# A minibinder at the tryptophan of a MarR family regulator

A tryptophan on one of the target's helices was the landmark of this site, with small and aliphatic residues beside it and charged ones around the edges. The target was a MarR family winged helix-turn-helix transcriptional regulator from Actinomycetes, and the binder was a helical protein of 92 residues. All structures and binding outcomes here were computed, and none was measured in an assay.

Target sequence: MTCVNGFPESSLQSLIAEAFDRQTSDLLKYWHDRGHEKLTISHFLNVLRFVSQEGIRPARISELSGISQQGTSLLITELVSLGYVDRTPDPADKRAQVVRWSEKGLAVAWVTETWFRECEKNWRNHLGDQAVEGAFLTLQHVISEGREK

Starting binder: SNDSIALSAILQMLINLQRHPKAFEKEIRKAFKENGMSTDDLEEFLKYLKEIVDDPDMPGKELVAKIKRMRELVVPIAKPLMKMVEEFQAAH

A model of the two together, with the target as the first chain:
């Protein structure tokens, strides 16, 4: 068992970090190859993964991402300028604004969903369903840990 | 708005067509017919929907143009179309 940078190389925490880094790098390349050269991992992690066509308030995006409301607003403004999202009135309260996909944003959402599904399909083909389900169970448990214990 | 609803329906329709191609195409055809859409509009919409699903390497500008056209076609029936999508997803 070898240790690198204070973590055992085979620890689950190290594997999560490595897998995240590789997956996000691959997703970025997938986007750039399809004409989305100015999208960044920060755009995805802090805004785009929370956007739905039903709309989401910027304050809620800030809560989910954990970055400041000012930082969230800057990223949303960049994505509006690039044409990926729009600010529109909230149907439930027309005085408030929500962030929604534009057509260009929907195109990115579609290719991202396709890439996620193809990745999972390939993992199941190589590793078997039980192995992939085990990873889901472990990660879901880690995410839920500390709630209502 | 009907434009927002149409875009939401289109994303879900792409996903449902990819997952359940024969069953969902049948529901699309039924929904368009029941809501008075012309055969020409139906076939144009289905053509683009299938092209997007069948070509994961579609150039980004082409994909955006097809999504814009699909939205324009279905705005008049956005609400009943979204209802059909929601019912299909609940059953599957």
């Amino acid at each position: 068992m070898t240790c690198v940078n204070g973590f055992p190389e085979s620890s689950l925490q190290s594997l999560i970090a490595e897998a995240f880094d590789r997956q996000t790098s691959d997703l970025l390349k997938y986007w750039h190859d399809r004409g989305h050269e100015k999208l960044t991992i920060s755009h995805f992690l802090n805004v785009l993964r929370f956007v739905s066509q039903e709309g989401i308030r910027p304050a809620r995006i800030s809560e989910l991402s954990g970055i400041s409301q000012q930082g969230t607003s800057l990223l949303i403004t960049e994505l509006v300028s690039l044409g990926y999202v729009d600010r529109t009135p909230d149907p439930a309260d027309k005085r408030a604004q929500v962030v929604r996909w534009s057509e260009k944003g929907l195109a990115v959402a579609w290719v991202t969903e396709t890439w996620f599904r193809e990745c999972e399909k390939n993992w199941r083909n190589h590793l078997g369903d039980q192995a992939v389900e085990g990873a889901f169970l472990t990660l879901q448990h880690v995410i839920s840990e500390g709630r209502e214990k | 708005s009907n434009d927002s609803i149409a875009l939401s329906a289109i994303l879900q329709m792409l996903i449902n067509l990819q997952r359940h191609p024969k069953a969902f195409e049948k529901e699309i055809r039924k929904a368009f017919k029941e809501n008075g859409m012309s055969t020409d509009d139906l076939e144009e919409f289905l053509k683009y929907l299938k092209e997007i699903v069948d070509d994961p390497d579609m150039p980004g500008k082409e994909l955006v143009a097809k999504i814009k056209r699909m939205r324009e076609l279905v705005v008049p029936i956005a609400k009943p179309l979204m209802k059909m999508v929601e019912e299909f997803q609940a059953a599957h």

In the starting model, binder helices 1, 3 and 4 converged on that tryptophan, W110, and covered the target's nearby L106 and A107. Salt bridges reached the target's R34, E103 and E113. Each mutant was made from the best design so far, the incumbent, and compared with it. Every replacement was in the binder.

## Around W110 and E103

The first mutant, L14Y, replaced a helix 1 leucine that rested against the target's W110. All told, it was predicted to bind far more weakly. No reliable complex emerged, so its contacts could not be read. Tyrosine's larger ring and polar hydroxyl probably fitted poorly in the leucine's place.

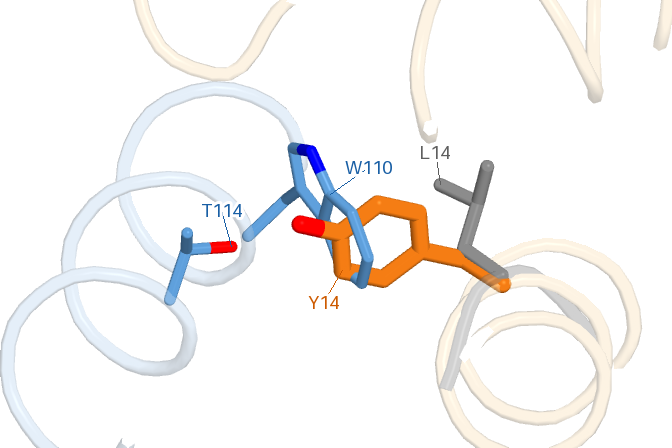
L14Y laid onto the earlier pose near target W110 and T114, with the old side chain gray, the new one orange and target residues blue. Only one of the repeated predictions is pictured each time, with dashes for its possible hydrogen bonds; only those that persist from model to model count as bonds in the text.

Next came L7Y, where the leucine lay against the target's S102, E103 and L106. The result was a looser predicted binder than the incumbent. Tyrosine kept those neighbors and hydrogen bonded to E103, while binder S4 and I10 reached target R100 and L106. However, binder R71 stopped packing against E103, suggesting that the ring's gains came at a neighbor's expense.

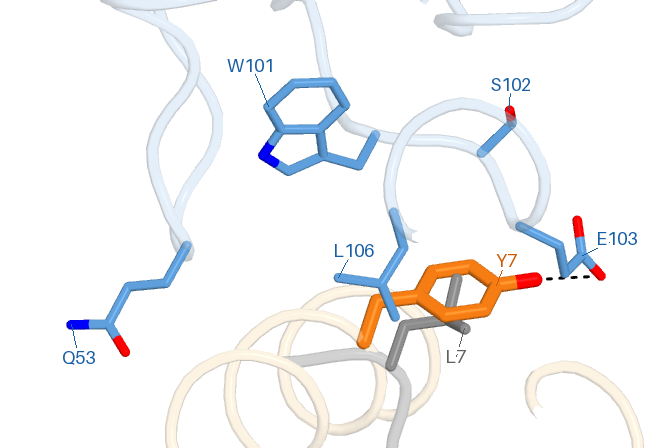
L7Y beside target S102, E103 and L106.

R71Y replaced that helix 4 arginine, which both leaned on the target's E103 and formed a salt bridge with it. Against the incumbent, it was predicted to leave a poorer binder. The tyrosine only grazed E103, and binder I15 came off W110, although S4 and L11 picked up target R100 and A109. Losing the charge pair was the likely cost.

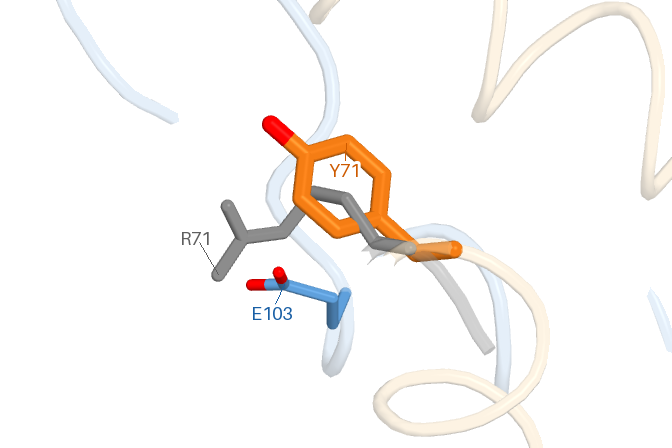
R71Y beside target E103.

L7I, L14Y and D57N together altered the leucine over target L106, the leucine on W110 and a loop aspartate paired with target R34. With these swapped in, predicted binding ended up far weaker, and the model could not place the binder dependably. L14Y had done as much alone, so little could be learned about the other two.

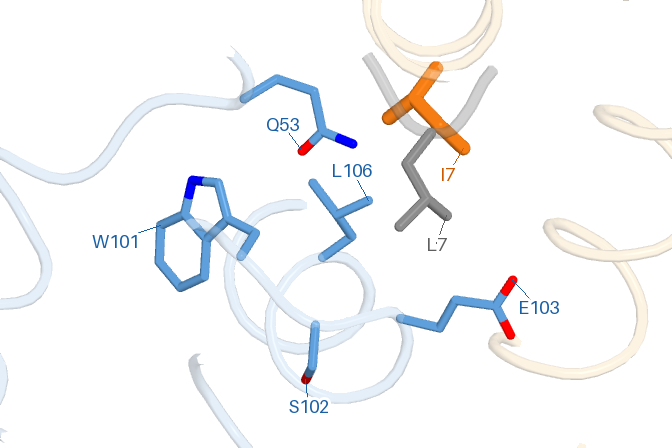
L7I beside target S102, E103 and L106.

R71K returned to the arginine paired with the target's E103. In simulations of the complex, this mutant was predicted to bind more favorably, and it became the incumbent. Lysine kept both the packing and the salt bridge, and binder S4 met target R100. Set beside the tyrosine result, this suggested that positive charge mattered here, with the slimmer lysine perhaps fitting more easily than arginine.

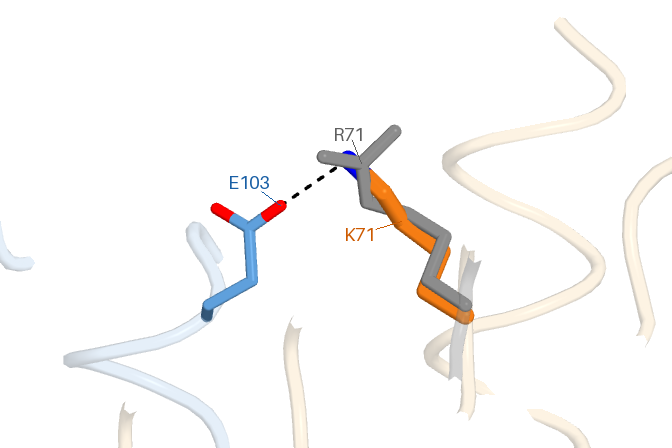
R71K beside target E103.

## The L106 patch and the Q53 edge

L7A, L11F and V64Y were combined next. Binder L7 had touched target S102, E103 and L106; L11 had covered L106, A109 and W110; and V64 had rested on K104. Compared with the incumbent, predicted binding was judged far worse, with no trustworthy arrangement of the chains. A cavity at position 7 or crowding by either new ring could have been responsible.

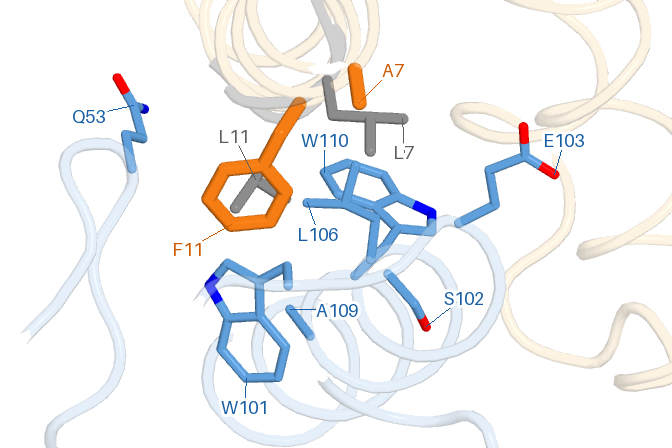
L11F and L7A near target E103, L106, A109 and W110.

M82D put a charge in place of a helix 5 methionine that only brushed the target's Q53. Overall, the mutant was predicted to bind about the same, and the incumbent stayed. The aspartate made no lasting target contact, consistent with a peripheral position that contributed little.

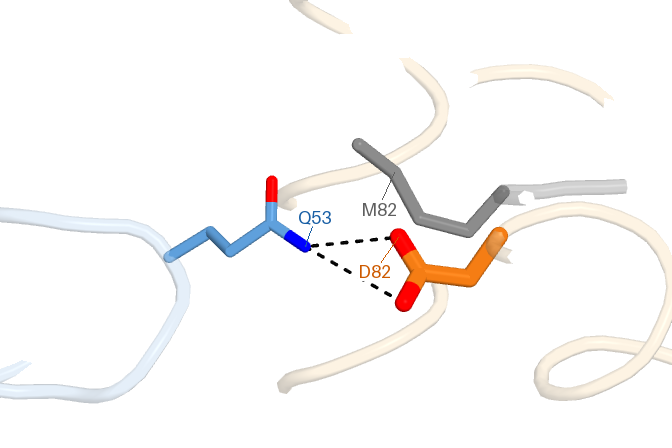
M82D near target Q53.

I5Q, S8N and L63Y followed. Binder I5 had no regular target partner, S8 lay against target Q53, and L63 sat on A107 and W110. The combination gave a much looser predicted binder, whose position on the target was uncertain. Crowding by tyrosine beside W110 was plausible, but no mutant tested it separately.

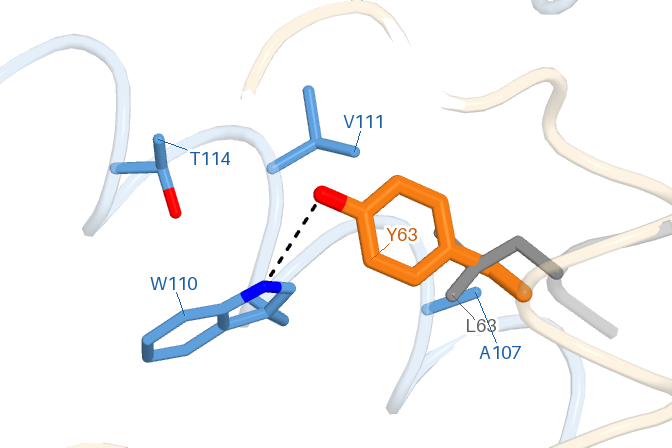
L63Y near target A107, W110, V111 and T114.

## Helix 4 and its helix 1 neighbors

K68E reversed the charge of a lysine lying against the target's E103. This was predicted to leave a far poorer binder than the incumbent, and no convincing complex formed. Although the lysine had shown no salt bridge, glutamate in its place would probably repel E103.

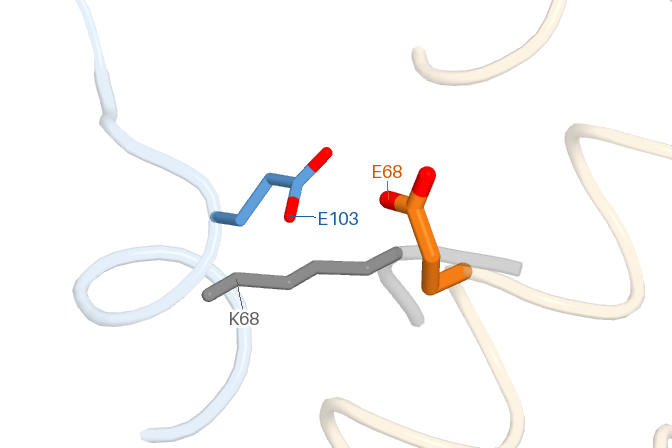
K68E beside target E103.

L7Y was then paired with L63A, changing the leucines on target S102, E103 and L106 and on A107 and W110, respectively. With both in place, the binder came out much weaker in prediction and lacked a dependable binding mode. The drop exceeded that of L7Y alone, hinting that alanine removed useful packing, though that earlier mutant had carried R71.

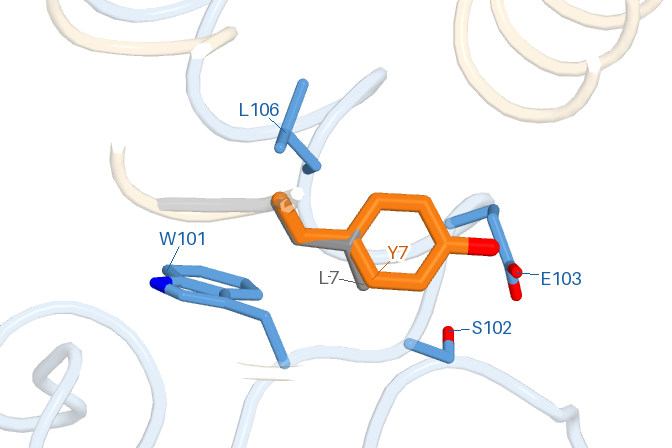
L7Y laid onto the earlier pose near target S102, E103 and L106.

L11E, V64D and E86L replaced the leucine over target L106, A109 and W110, the valine on K104 and a glutamate that grazed Q53. In simulation, the mutant was predicted to bind far less favorably, without a credible docked structure. Burying a carboxylate at position 11 seemed a likely penalty, but the three effects could not be separated.

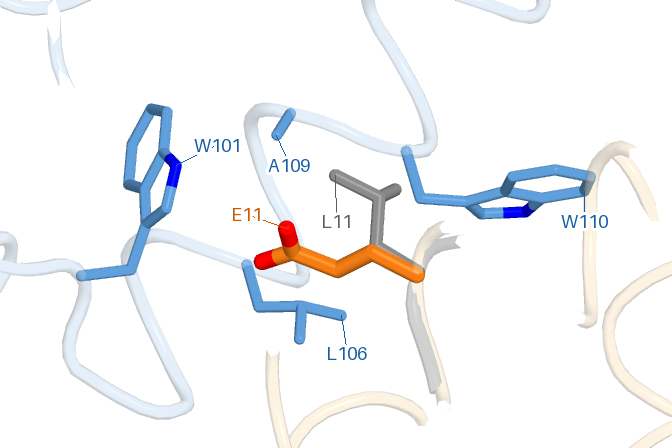
L11E laid onto the earlier pose near target L106, A109 and W110.

## Helix 1 from E113 to Q53

Q18R changed a glutamine resting on the target's W110, and the accompanying M37G changed a loop methionine with no persistent target contact. Weighed against the incumbent, predicted binding was judged better, and both were carried forward. R18 packed against target W110 and R117, formed a salt bridge with E113 and hydrogen bonded to T114, despite the like charge of R117 nearby. Those contacts offered a plausible explanation, though G37, still without a target partner, might also have contributed.

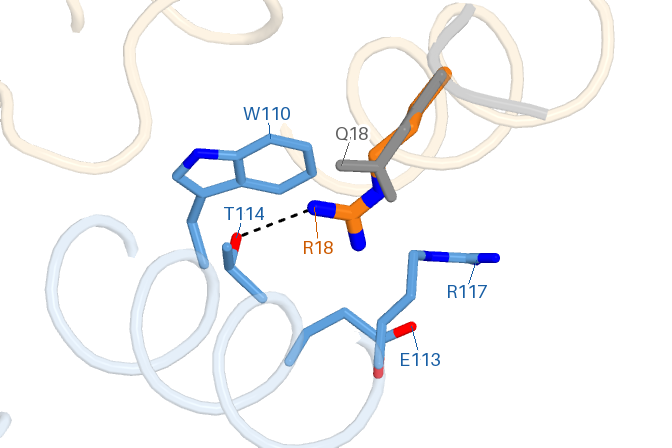
Q18R among target W110, E113, T114 and R117.

S8G, L11A and E86N came next. Binder S8 had packed against target Q53 and hydrogen bonded to its backbone, L11 had covered L106, A109 and W110, and E86 had no steady partner. Taken together, they were predicted to strengthen binding, and this mutant became the incumbent.

G8 barely reached Q53, A11 kept only L106, and N86 still had no partner. Binder I15 and L63 also lost their packing on W110, while binder R19 no longer sat close to the target's like-charged R117. The thinner contacts did not readily explain the gain. Smaller side chains may have let helix 1 settle with less strain or repulsion, but no single replacement could be credited.

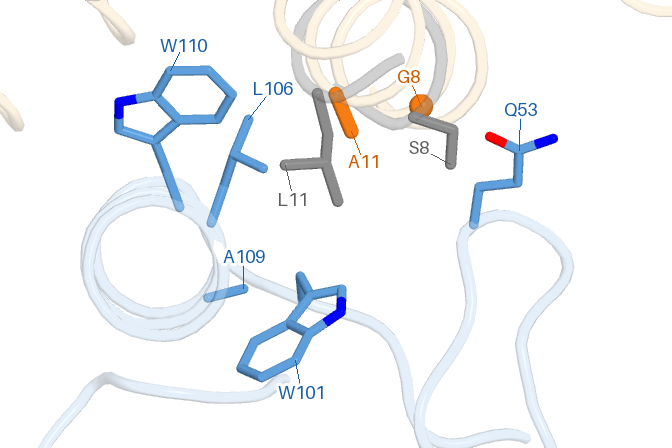
L11A and S8G near target Q53, L106, A109 and W110.

## The R34 edge and the ridge from L106 to E113

G60R, at a helix 4 glycine that just reached the target's R34, was combined with K68E, at the lysine on E103. The product was a far looser predicted binder that the model could not position reliably. An arginine near R34 might be repelled, but K68E alone had already caused a comparable drop.

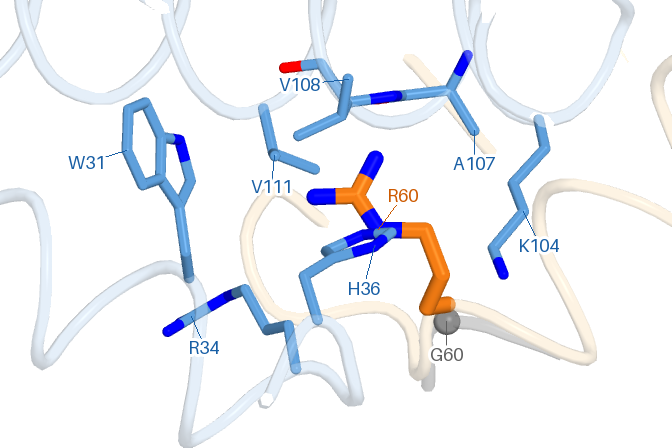
G60R laid onto the earlier pose near target R34, K104, A107 and V111.

Q12H and I15M replaced a glutamine against the target's Q53 and an isoleucine now only skimming W110. Relative to the incumbent, they left predicted binding essentially unchanged and were not kept. M15 packed against target W110 and E113, whereas H12 left Q53 and merely brushed E54. A gain and a loss may have cancelled, or neither mattered much.

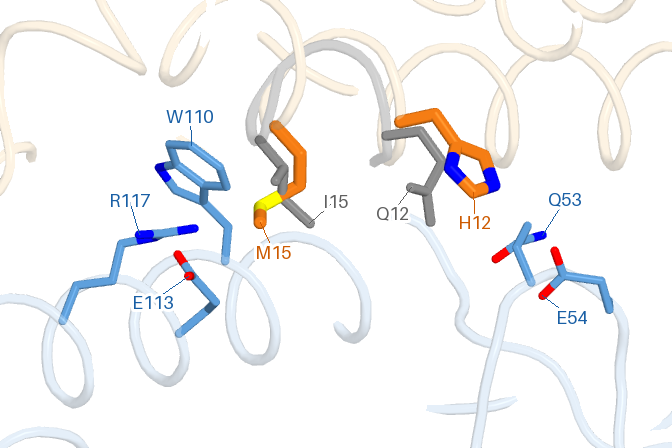
I15M and Q12H near target Q53, E54, W110 and E113.

L7Y, G8T and R18E altered the leucine on target S102, E103 and L106, the glycine near Q53 and the arginine paired with E113. With all three swapped in, expected binding ended up far weaker, with no well-defined complex. Glutamate facing E113 would trade attraction for repulsion, although L7Y was already unfavorable and threonine added bulk at position 8.

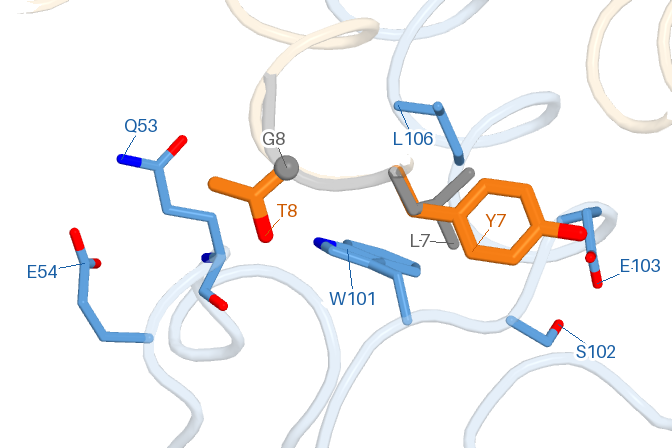
L7Y and G8T laid onto the earlier pose near target Q53, S102, E103 and L106.

L14Y was also tried with I67M, changing the leucine on target W110 and an isoleucine against E103, L106 and A107. In the modelled complex, this mutant was predicted to bind far less favorably and had no reliable placement. Every mutant containing L14Y had behaved this way, so methionine's own effect remained unknown.

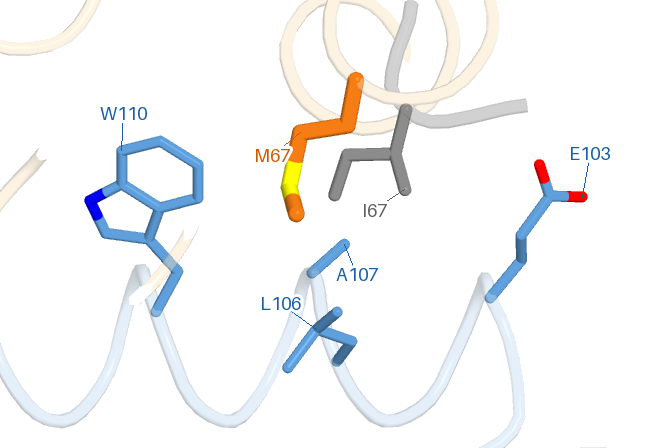
I67M beside target E103, L106, A107 and W110.

## The whole interface

The best design carried R71K, Q18R, M37G, S8G, L11A and E86N. It was predicted to bind far better than the starting binder, with a confidently modelled interface.

Final binder: SNDSIALGAIAQMLINLRRHPKAFEKEIRKAFKENGGSTDDLEEFLKYLKEIVDDPDMPGKELVAKIKRMKELVVPIAKPLMKMVNEFQAAH

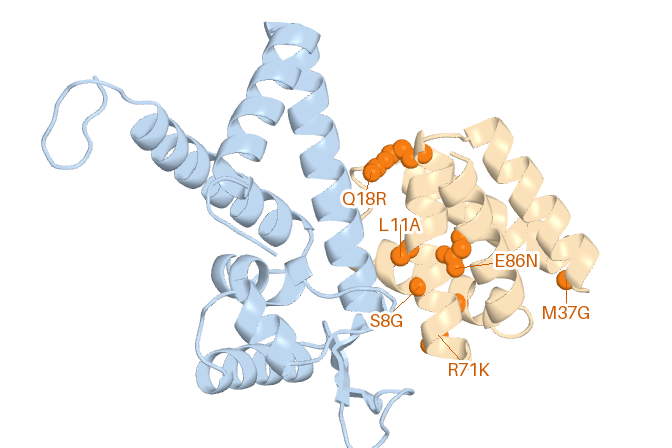
The final complex, with the target pale blue, the binder pale orange and side chains that differ from the start as orange spheres.

The predictions favored an aliphatic center. Binder L14, I52 and V53 lay against the target's W110, while L7, I10, A11, L63 and I67 covered L106 and A107, and V64 rested on K104. Leucine outperformed tyrosine at positions 7 and 14. Small residues at 8 and 11 suited the best design, though they were tested only as part of a group.

Around that center, the predictions favored complementary charge: binder K71 and K68 beside target E103, and R18 reaching across W110 to E113 and T114. Binder D57 retained its salt bridge with target R34, but its importance was never isolated.

The clearest things to avoid, by these predictions, were tyrosine at 7, 14 or 71 and glutamate at 68. Aromatic rings at 11, 63 or 64 and acids at 11, 18 or 64 were suspect only from combined replacements. Extra contacts alone did not ensure better predicted binding; fit and charge appeared to count for more.